Researcher: Two sequences frame this discussion. The target is BRCA1-associated RING domain protein 1 from the sponge Geodia barretti, possibly a single domain of it, and the binder is an antibody Fv.
Target: MQCQQWCNTRPALSRLIQLLSCPLCDSLMSDPCVLNNCNHHFCRRCIEWSISEKQASCPICLLPAWAKDVKSDRQIGTVIGCVSSMDSHILQGDDMEVLFLIL
Starting VH and VL: VH: QVQLQQSGAELVRPGTSVKISCKASGYNFTSRAMGWVKQRPGHGLEWIGDIEPNNGDTNYNEKFKGKATLTADTSSSTAYMQLSSLTSEDSAVYFCATRFLALSYWGQGTTLTVSS VL: DIQMTQSSSSFSVSLGDRTTITCKASEDIKSELAWFQQKPGNAPRLLISGNNRLKTGVPSRFSGSGSGKDYTLSITSLQTEDVATYYCQQHKSPPFTFGGGTKLEIK

Predicted starting complex, target first:
Amino acid sequence: MQCQQWCNTRPALSRLIQLLSCPLCDSLMSDPCVLNNCNHHFCRRCIEWSISEKQASCPICLLPAWAKDVKSDRQIGTVIGCVSSMDSHILQGDDMEVLFLIL
Amino acid sequence: QVQLQQSGAELVRPGTSVKISCKASGYNFTSRAMGWVKQRPGHGLEWIGDIEPNNGDTNYNEKFKGKATLTADTSSSTAYMQLSSLTSEDSAVYFCATRFLALSYWGQGTTLTVSS
Amino acid sequence: DIQMTQSSSSFSVSLGDRTTITCKASEDIKSELAWFQQKPGNAPRLLISGNNRLKTGVPSRFSGSGSGKDYTLSITSLQTEDVATYYCQQHKSPPFTFGGGTKLEIK
Repeated sequence: MQCQQWCNTRPALSRLIQLLSCPLCDSLMSDPCVLNNCNHHFCRRCIEWSISEKQASCPICLLPAWAKDVKSDRQIGTVIGCVSSMDSHILQGDDMEVLFLIL
Repeated sequence: QVQLQQSGAELVRPGTSVKISCKASGYNFTSRAMGWVKQRPGHGLEWIGDIEPNNGDTNYNEKFKGKATLTADTSSSTAYMQLSSLTSEDSAVYFCATRFLALSYWGQGTTLTVSS
Repeated sequence: DIQMTQSSSSFSVSLGDRTTITCKASEDIKSELAWFQQKPGNAPRLLISGNNRLKTGVPSRFSGSGSGKDYTLSITSLQTEDVATYYCQQHKSPPFTFGGGTKLEIK
């Protein structure tokens, strides 16, 4: 039997990564931003492109949104950085002690 | 997690119609378009069309207008594709897939065999 | 309609090598390009959208590059699980056309 160190951690991490993924590109958010009025999150480039090239609204809830409503979320950015580091080390097979050092 | 479960394989005669279902779970069904893709050996992948479940708007590849009809039932979170006037050219694997920008999550595929 | 061309239908690569797959659009698609991986018996799997946006859960050895009409999927350090057929698709304007596919084989 393998997977002793990470069996329960990998499914939880996978779900967290999905929750932190941009609904426009389906990737872990890069430069995460929030729309002021609805609190939905996107990559900055994705939401800015959507507002400028598709329509001036939230892609999830359709509330009006303009470029000025796009606000960086640095706290979520930090969380995404930690999650991305954990995912990389788990894929490489690093043990829990290494993970503690980098988080 | 996003899952798309398609209806099972179909074996039908030419000239009939078939309706393939795609049941969605793990996300807000109306937040993404549902796309449909045809795959035949030697012909690669062909985009058939999309449906927006929130309002029923469709956009078809001209090649499939009159052949495919896309519908969605928000109460059951299920998208449908009906194929009419079937010929042997319609024998293929058909996929549903969610789309906001790209086809992000795919169903398992439904094999359709049109045989005389 | 925007035509998408993958000039190589197949080629053989060694494990651990870097490999590239090319895709050419008949007109400028403004980096609105996706890459898919398909193994026999399975549905396609999205790898990359917007030319360079790696889908969550896809290994970082995959990357996309290019602009305008010319796009490339790169796989660094090829693994056995990367043996598959790869398709590009433009998502700029309907009909959202696919390339013809490129099959990777191990030497």
What does the site look like?

Modeller: Numbers run sequentially along each chain, and residues without a VH or VL label are the target's. The site joins a loop, S21 to S30, to a helix carrying R45, C46, W49, S50 and K54, with P59 and I60 nearby. It mixes greasy surface (L24, W49, P59) with charge: D26 is acidic, R45 and K54 basic. At the start, VH R32 forms a salt bridge with D26, VH S104 H-bonds to it, and VH F100 rests against L24. In CDR-L2, VL K55 and T56 also meet D26, while VL R53 sits near R45, an unfavorable pairing of like charges. Everything here, structures and outcomes alike, is computed rather than measured, so experiments could disagree.

Researcher: Take VL S49E with L54M. Framework S49 only grazes C25; L54, in CDR-L2, H-bonds to S27 through its backbone. How does the pair fare?

Modeller: It is strongly disfavored by the calculation, and the starting design stays the running best. The model gives no trustworthy pose, so the new contacts are unknown. Glutamate may suffer from an acidic neighbor, D26, but the two swaps can't be separated.

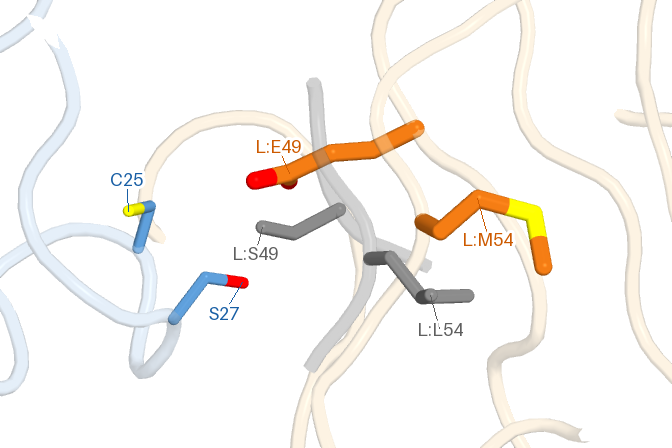
VL S49E and L54M near C25 and S27, with old side chains gray, new ones orange and target residues blue. These views use one predicted model apiece and draw its polar contacts as dashes; only those that persist from model to model count as bonds in the text.

Researcher: And L54I alone, at that same VL position?

Modeller: The score is essentially unchanged, so the running best is kept. I54 makes the same backbone H-bond to S27. That bond doesn't depend on the side chain, which probably explains the tolerance.

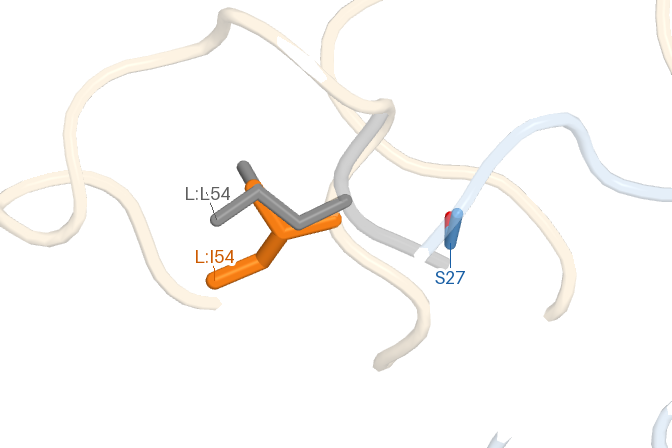
VL L54I beside S27.

Researcher: Next, VL N52E with K55Q. Both are in CDR-L2; N52 has no steady target contact, while K55 lies against D26.

Modeller: This variant scores below the running best, which stands. Its pose is too uncertain to read contacts from. Both swaps make the loop less positive near D26, a plausible reason, though neither can be blamed alone.

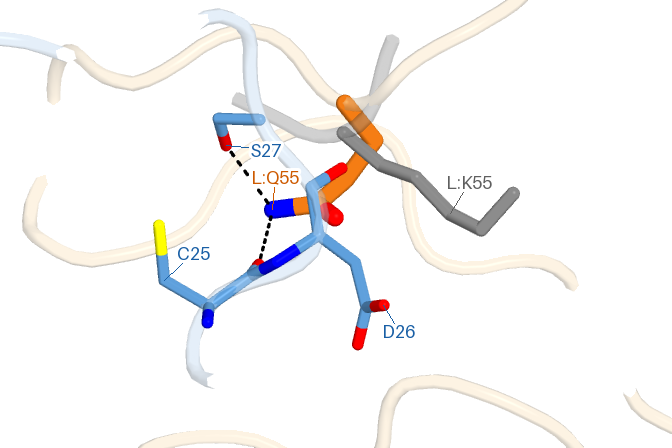
VL K55Q near C25, D26 and S27.

Researcher: What about VL R53Y with T56H? R53 is the residue near R45. T56 touches I17, H-bonds to S21 and shares a backbone-to-backbone H-bond with D26.

Modeller: Predicted binding is weaker, and the running best is unchanged. Again there is no reliable pose. R53Y removes the like-charge pairing, yet that doesn't rescue the variant; the bulkier histidine may fit poorly where the small T56 sat, but this pair can't show it.

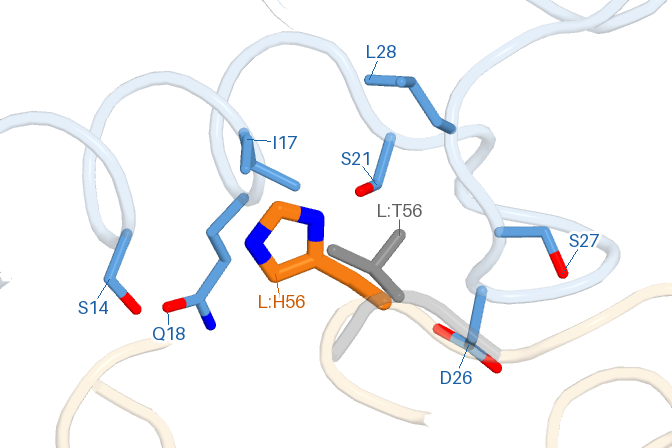
VL T56H laid onto the earlier design's pose, with S14, I17, Q18, S21, D26, S27 and L28.

Researcher: Now one swap in each chain: VH L101F and VL L54H. L101, in CDR-H3, has no steady target contact, and L54 still has its backbone bond to S27.

Modeller: The modelled interface improves by a large margin, and this variant becomes the running best. F101 now lies against R45 and W49, while H54 keeps the backbone bond. Elsewhere, the VH N28 side chain H-bonds to the backbone of P59, and VL R53 leaves R45 and H-bonds to the backbone of L28. The larger aromatic ring plausibly helps by covering W49, but the swaps came together.

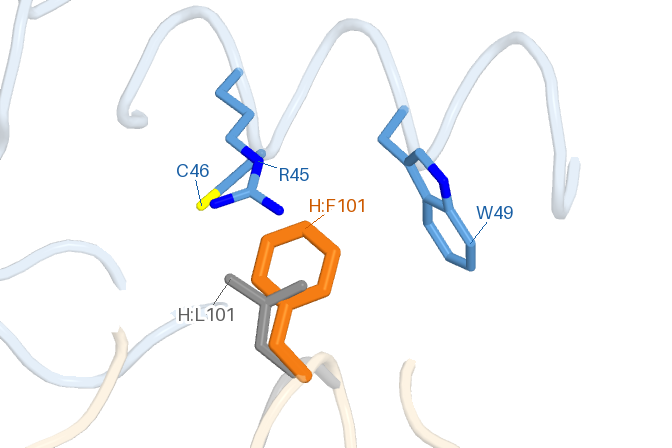
VH L101F near R45, C46 and W49, with the old binder laid onto the new pose.

Researcher: With R53 in its new place, touching S27 and H-bonding to the L28 backbone, what does VL R53I do?

Modeller: It is inferior by the score, so R53 stays. I53 only grazes S27, and VL T56 loses its contact with Q18. Isoleucine has no polar group to replace arginine's H-bond, the likely cost.

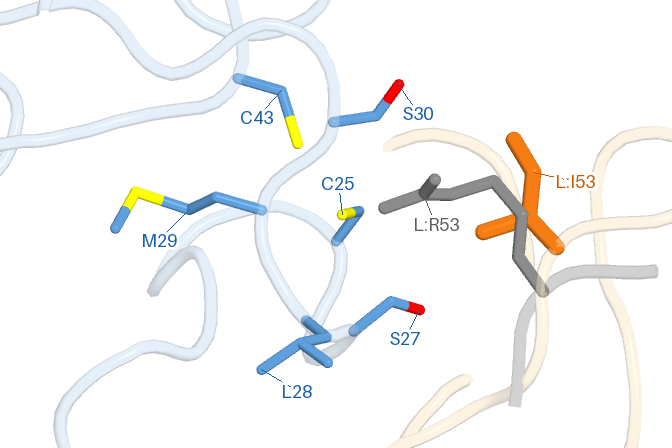
VL R53I near C25, S27, L28, M29, S30 and C43.

Researcher: Consider VH S31P with E52T. S31, in CDR-H1, rests on P59; E52, in CDR-H2, forms a salt bridge with K54.

Modeller: The modelled interface deteriorates, and the running best holds. The binder shifts: P31 moves to I60, and T52 has no steady contact. VH F100 gains P23, P59 and I60 but gives up C46 and W49, and N28 loses its H-bond to P59. Losing the charge opposite K54 probably hurts, though the proline may contribute.

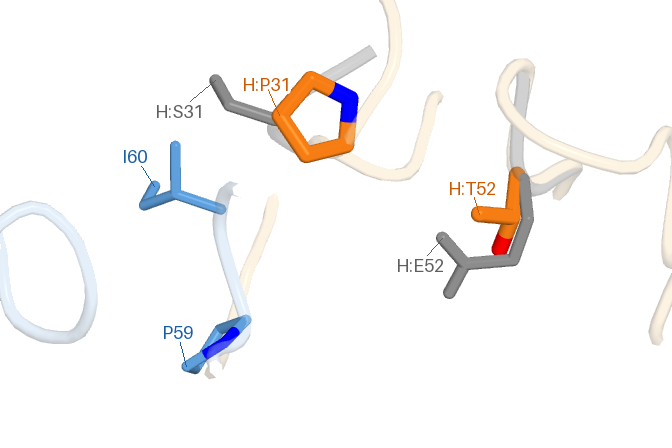
VH S31P and E52T near P59 and I60, with the old binder laid onto the new pose.

Researcher: VH F100, in CDR-H3, touches L24, C46, W49, S50 and K54. What if it becomes tyrosine, F100Y?

Modeller: Predicted binding is much weaker, and F100 remains. Y100 still lies against L24, C46, W49 and K54, and its side chain even H-bonds to the backbones of C46 and S50. The contacts don't explain so large a drop.

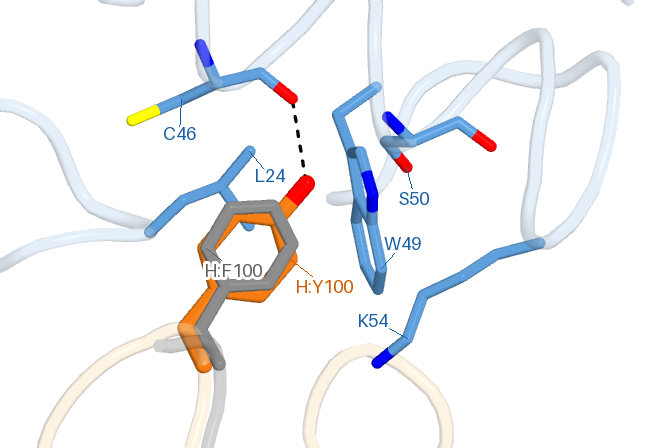
VH F100Y near L24, C46, W49, S50 and K54.

Researcher: Back to VL K55, which rests against D26. How does K55H do by itself?

Modeller: It scores below the running best, which is retained. H55 still touches D26 and adds a side-chain H-bond to its backbone, so contact isn't what is missing. Histidine is usually mostly neutral, and a weaker positive charge beside D26 is the likelier cause.

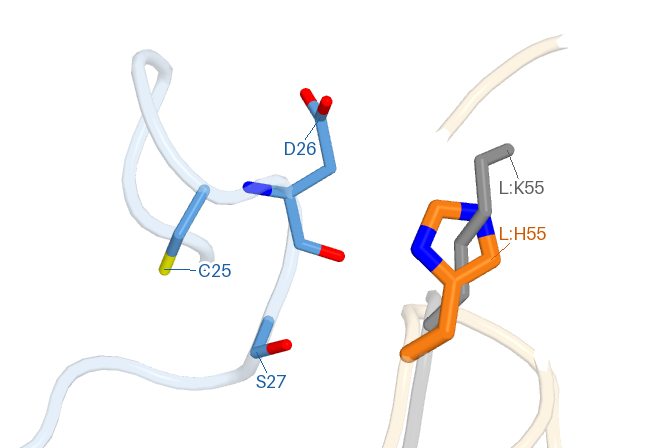
VL K55H near C25, D26 and S27.

Researcher: Then VH N28M with F100L. N28 H-bonds through its side chain to the P59 backbone, and F100 has the broad contacts just described.

Modeller: The pair is heavily disfavored by the calculation, and the running best stays. M28 reaches P59 and L62, but L100 keeps only L24, C46 and W49. VH S104 also loses its H-bond to D26, despite new H-bonds from T30 and R32. Leucine's smaller, non-aromatic side chain may cover less of the helix, but N28M shares the blame.

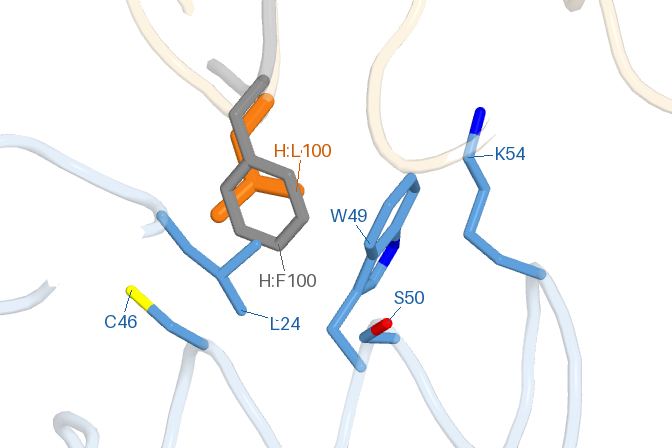
VH F100L near L24, C46, W49, S50 and K54.

Researcher: Would histidine serve at VL 53, as R53H? R53 still touches S27 and H-bonds to the L28 backbone.

Modeller: The score falls, and R53 is kept. H53 only grazes S27 and S30, and the H-bond to L28 is gone. The shorter side chain probably can't stand in for arginine's reach.

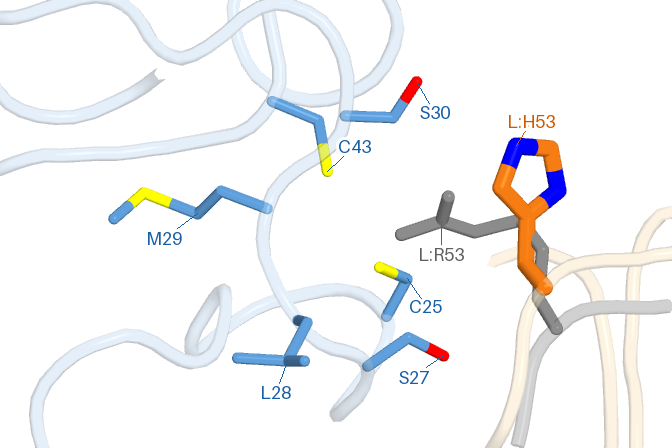
VL R53H near C25, S27, L28, M29, S30 and C43.

Researcher: Now VH A33Y with VL H54N. A33, in CDR-H1, just grazes K54; H54 has the backbone bond to S27.

Modeller: This variant is favored by the calculation and becomes the running best. Y33 lies against W49 and K54, N54 keeps the backbone bond, and VH R32 gains an H-bond to the L24 backbone. A large aromatic in place of a tiny side chain is the likely source, though H54N could contribute.

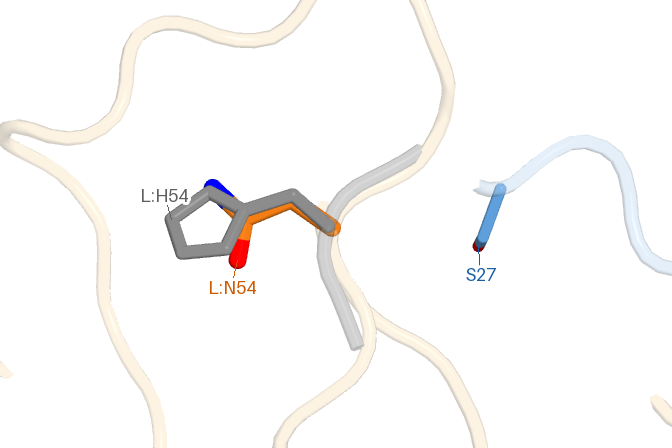
VL H54N beside S27.

Researcher: VH R32 now has side-chain H-bonds to the backbones of P23 and L24, plus its salt bridge with D26. What does R32K change?

Modeller: It scores above the previous design and is the new running best. K32 keeps the salt bridge and the H-bond to P23, and rests against L24 instead of H-bonding there. VH Y105 loses an H-bond to D26. The retained positive charge suits D26, but the contacts don't show why lysine should beat arginine.

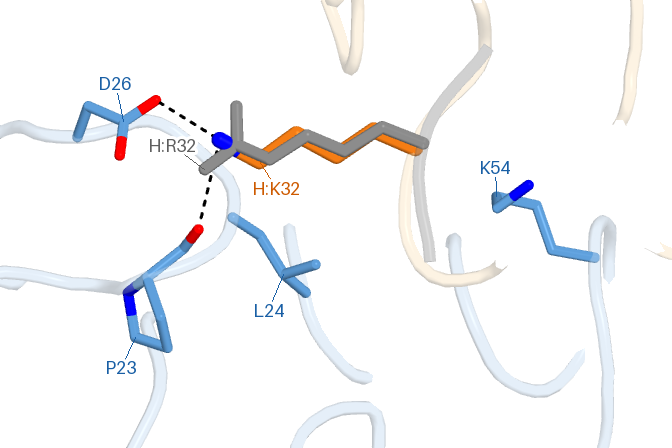
VH R32K near P23, L24, D26 and K54.

Researcher: Try VL S49V with K55D. S49 grazes S27, and K55 rests against D26.

Modeller: The result is far inferior by the score, and the running best is unchanged. V49 still only grazes S27, while D55 has slight contact with C25, D26 and S27. VL N54 loses its backbone bond to S27, and VH F101 loses W49. Aspartate facing D26 sets two negative charges together, the probable main fault, though S49V came with it.

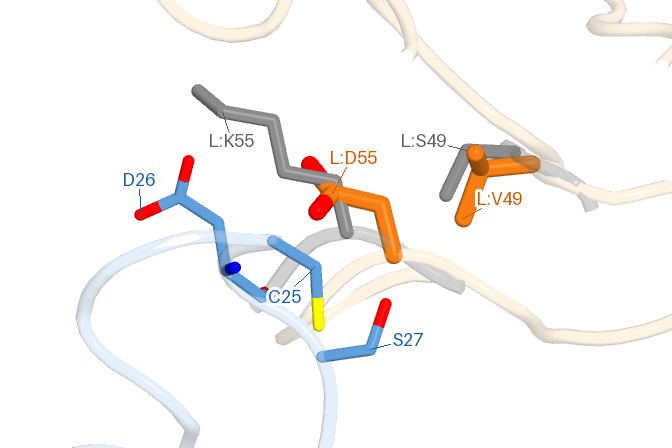
VL S49V and K55D near C25, D26 and S27.

Researcher: What of VH F101S with VL S93D? F101 covers R45 and W49; S93, in CDR-L3, has no steady target contact.

Modeller: Predicted binding is weaker, so neither swap is carried forward. S101 makes no steady contact, nor does D93, and VH F100 loses K54. The missing aromatic ring is the likely reason, but the pair alone can't prove it.

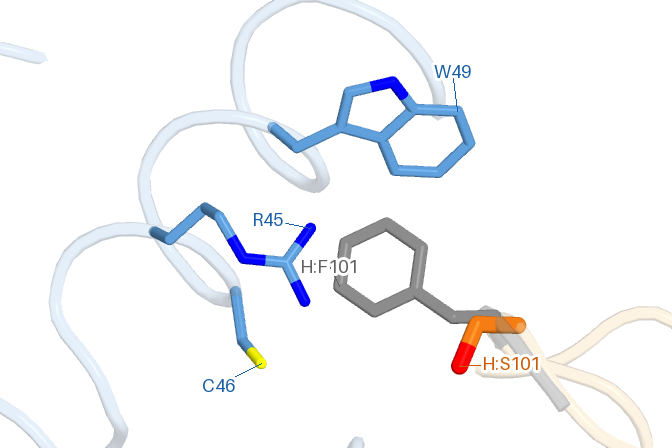
VH F101S near R45, C46 and W49.

Researcher: Does F101A, made alone in VH, separate the two?

Modeller: It helps: this single swap is also disfavored, and F101 stays. A101 has no steady contact, and VL E32 loses its salt bridge with R45. Alanine is simply too small to replace the ring's contacts, which supports a real role for F101.

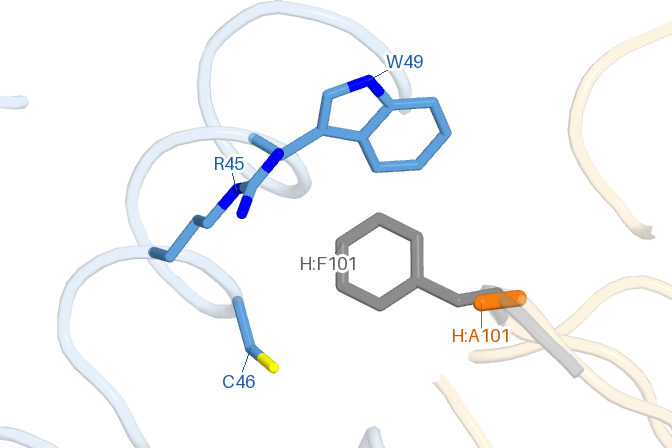
VH F101A near R45, C46 and W49.

Researcher: VH Y105, in CDR-H3, rests against D26. Does Y105R do better?

Modeller: The two are about level, so the running best keeps Y105. R105 forms a salt bridge with D26, but VL R53 loses its contact with S27. D26 already has positively charged partners, so one more may add little.

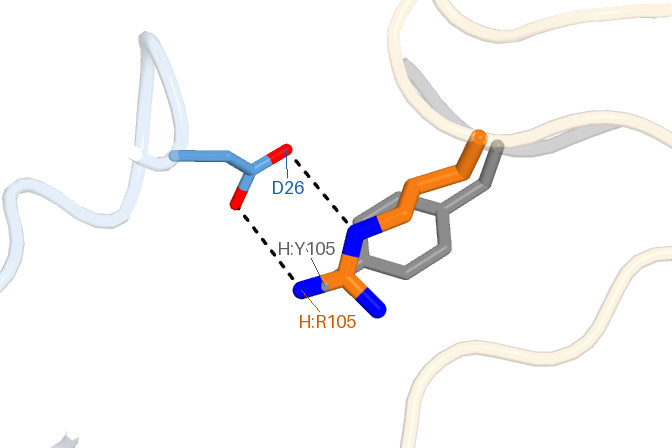
VH Y105R beside D26.

Researcher: And VH K32T, which replaces the lysine that bridges to D26, H-bonds to the P23 backbone and touches L24?

Modeller: The modelled interface deteriorates, and K32 stays. T32 only grazes K54; VH Y105 regains an H-bond to D26, but that doesn't make up the difference. Threonine is short and uncharged, so it can't replace the salt bridge.

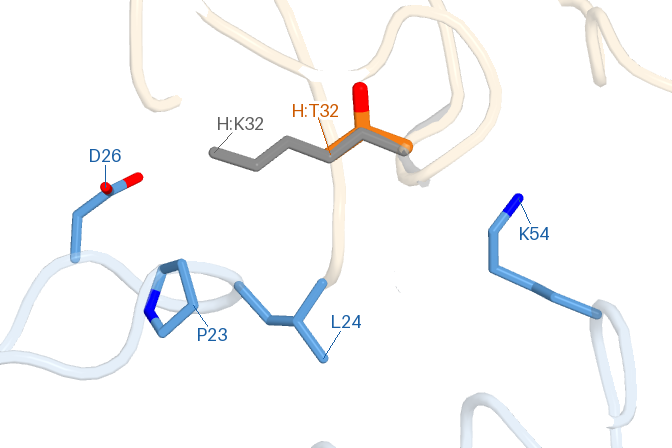
VH K32T near P23, L24, D26 and K54.

Researcher: Which design stands at the end, and how does it differ from the start?

Modeller: The running best after R32K, never displaced since. It carries VH R32K, A33Y and L101F with VL L54N, and scores far above the start.
Final VH and VL: VH: QVQLQQSGAELVRPGTSVKISCKASGYNFTSKYMGWVKQRPGHGLEWIGDIEPNNGDTNYNEKFKGKATLTADTSSSTAYMQLSSLTSEDSAVYFCATRFFALSYWGQGTTLTVSS VL: DIQMTQSSSSFSVSLGDRTTITCKASEDIKSELAWFQQKPGNAPRLLISGNNRNKTGVPSRFSGSGSGKDYTLSITSLQTEDVATYYCQQHKSPPFTFGGGTKLEIK

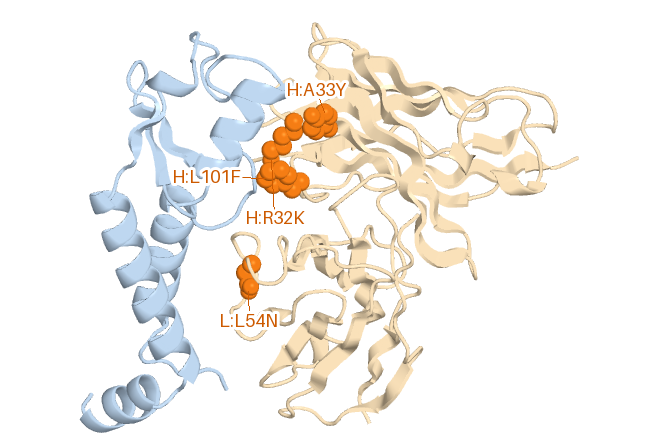
The whole final complex, with the target pale blue, the binder pale orange and the side chains that differ from the start as orange spheres.

Researcher: So what does this target want from a binder?

Modeller: The predictions favor positive charge around D26. At VH 32, lysine scores above arginine and threonine falls below. At VL 55, lysine is superior to histidine; glutamine and aspartate also lose, though each arrived with another swap. Avoid acidic residues there.

Against the helix, they favor aromatics. VH 100 wants phenylalanine: tyrosine alone is much worse, and leucine fails in a pair. VH 101 also wants phenylalanine, since alanine alone loses. Tyrosine at VH 33 looks helpful, but was only tried alongside H54N.

VL 53 wants arginine, whose side chain reaches the L28 backbone; isoleucine and histidine both fall short. VL 54 is more forgiving: leucine and isoleucine score alike, and histidine and asparagine both occur in improved pairs, all keeping the backbone bond to S27. VH 105 accepts tyrosine or arginine equally.

Keeping VH E52 opposite K54 and the small VL T56 beside S21 and D26 seems prudent, but those positions were only changed in pairs, so that advice is tentative. The broader caution is that contacts alone can mislead: F100Y and K55H both gain H-bonds, and both score worse.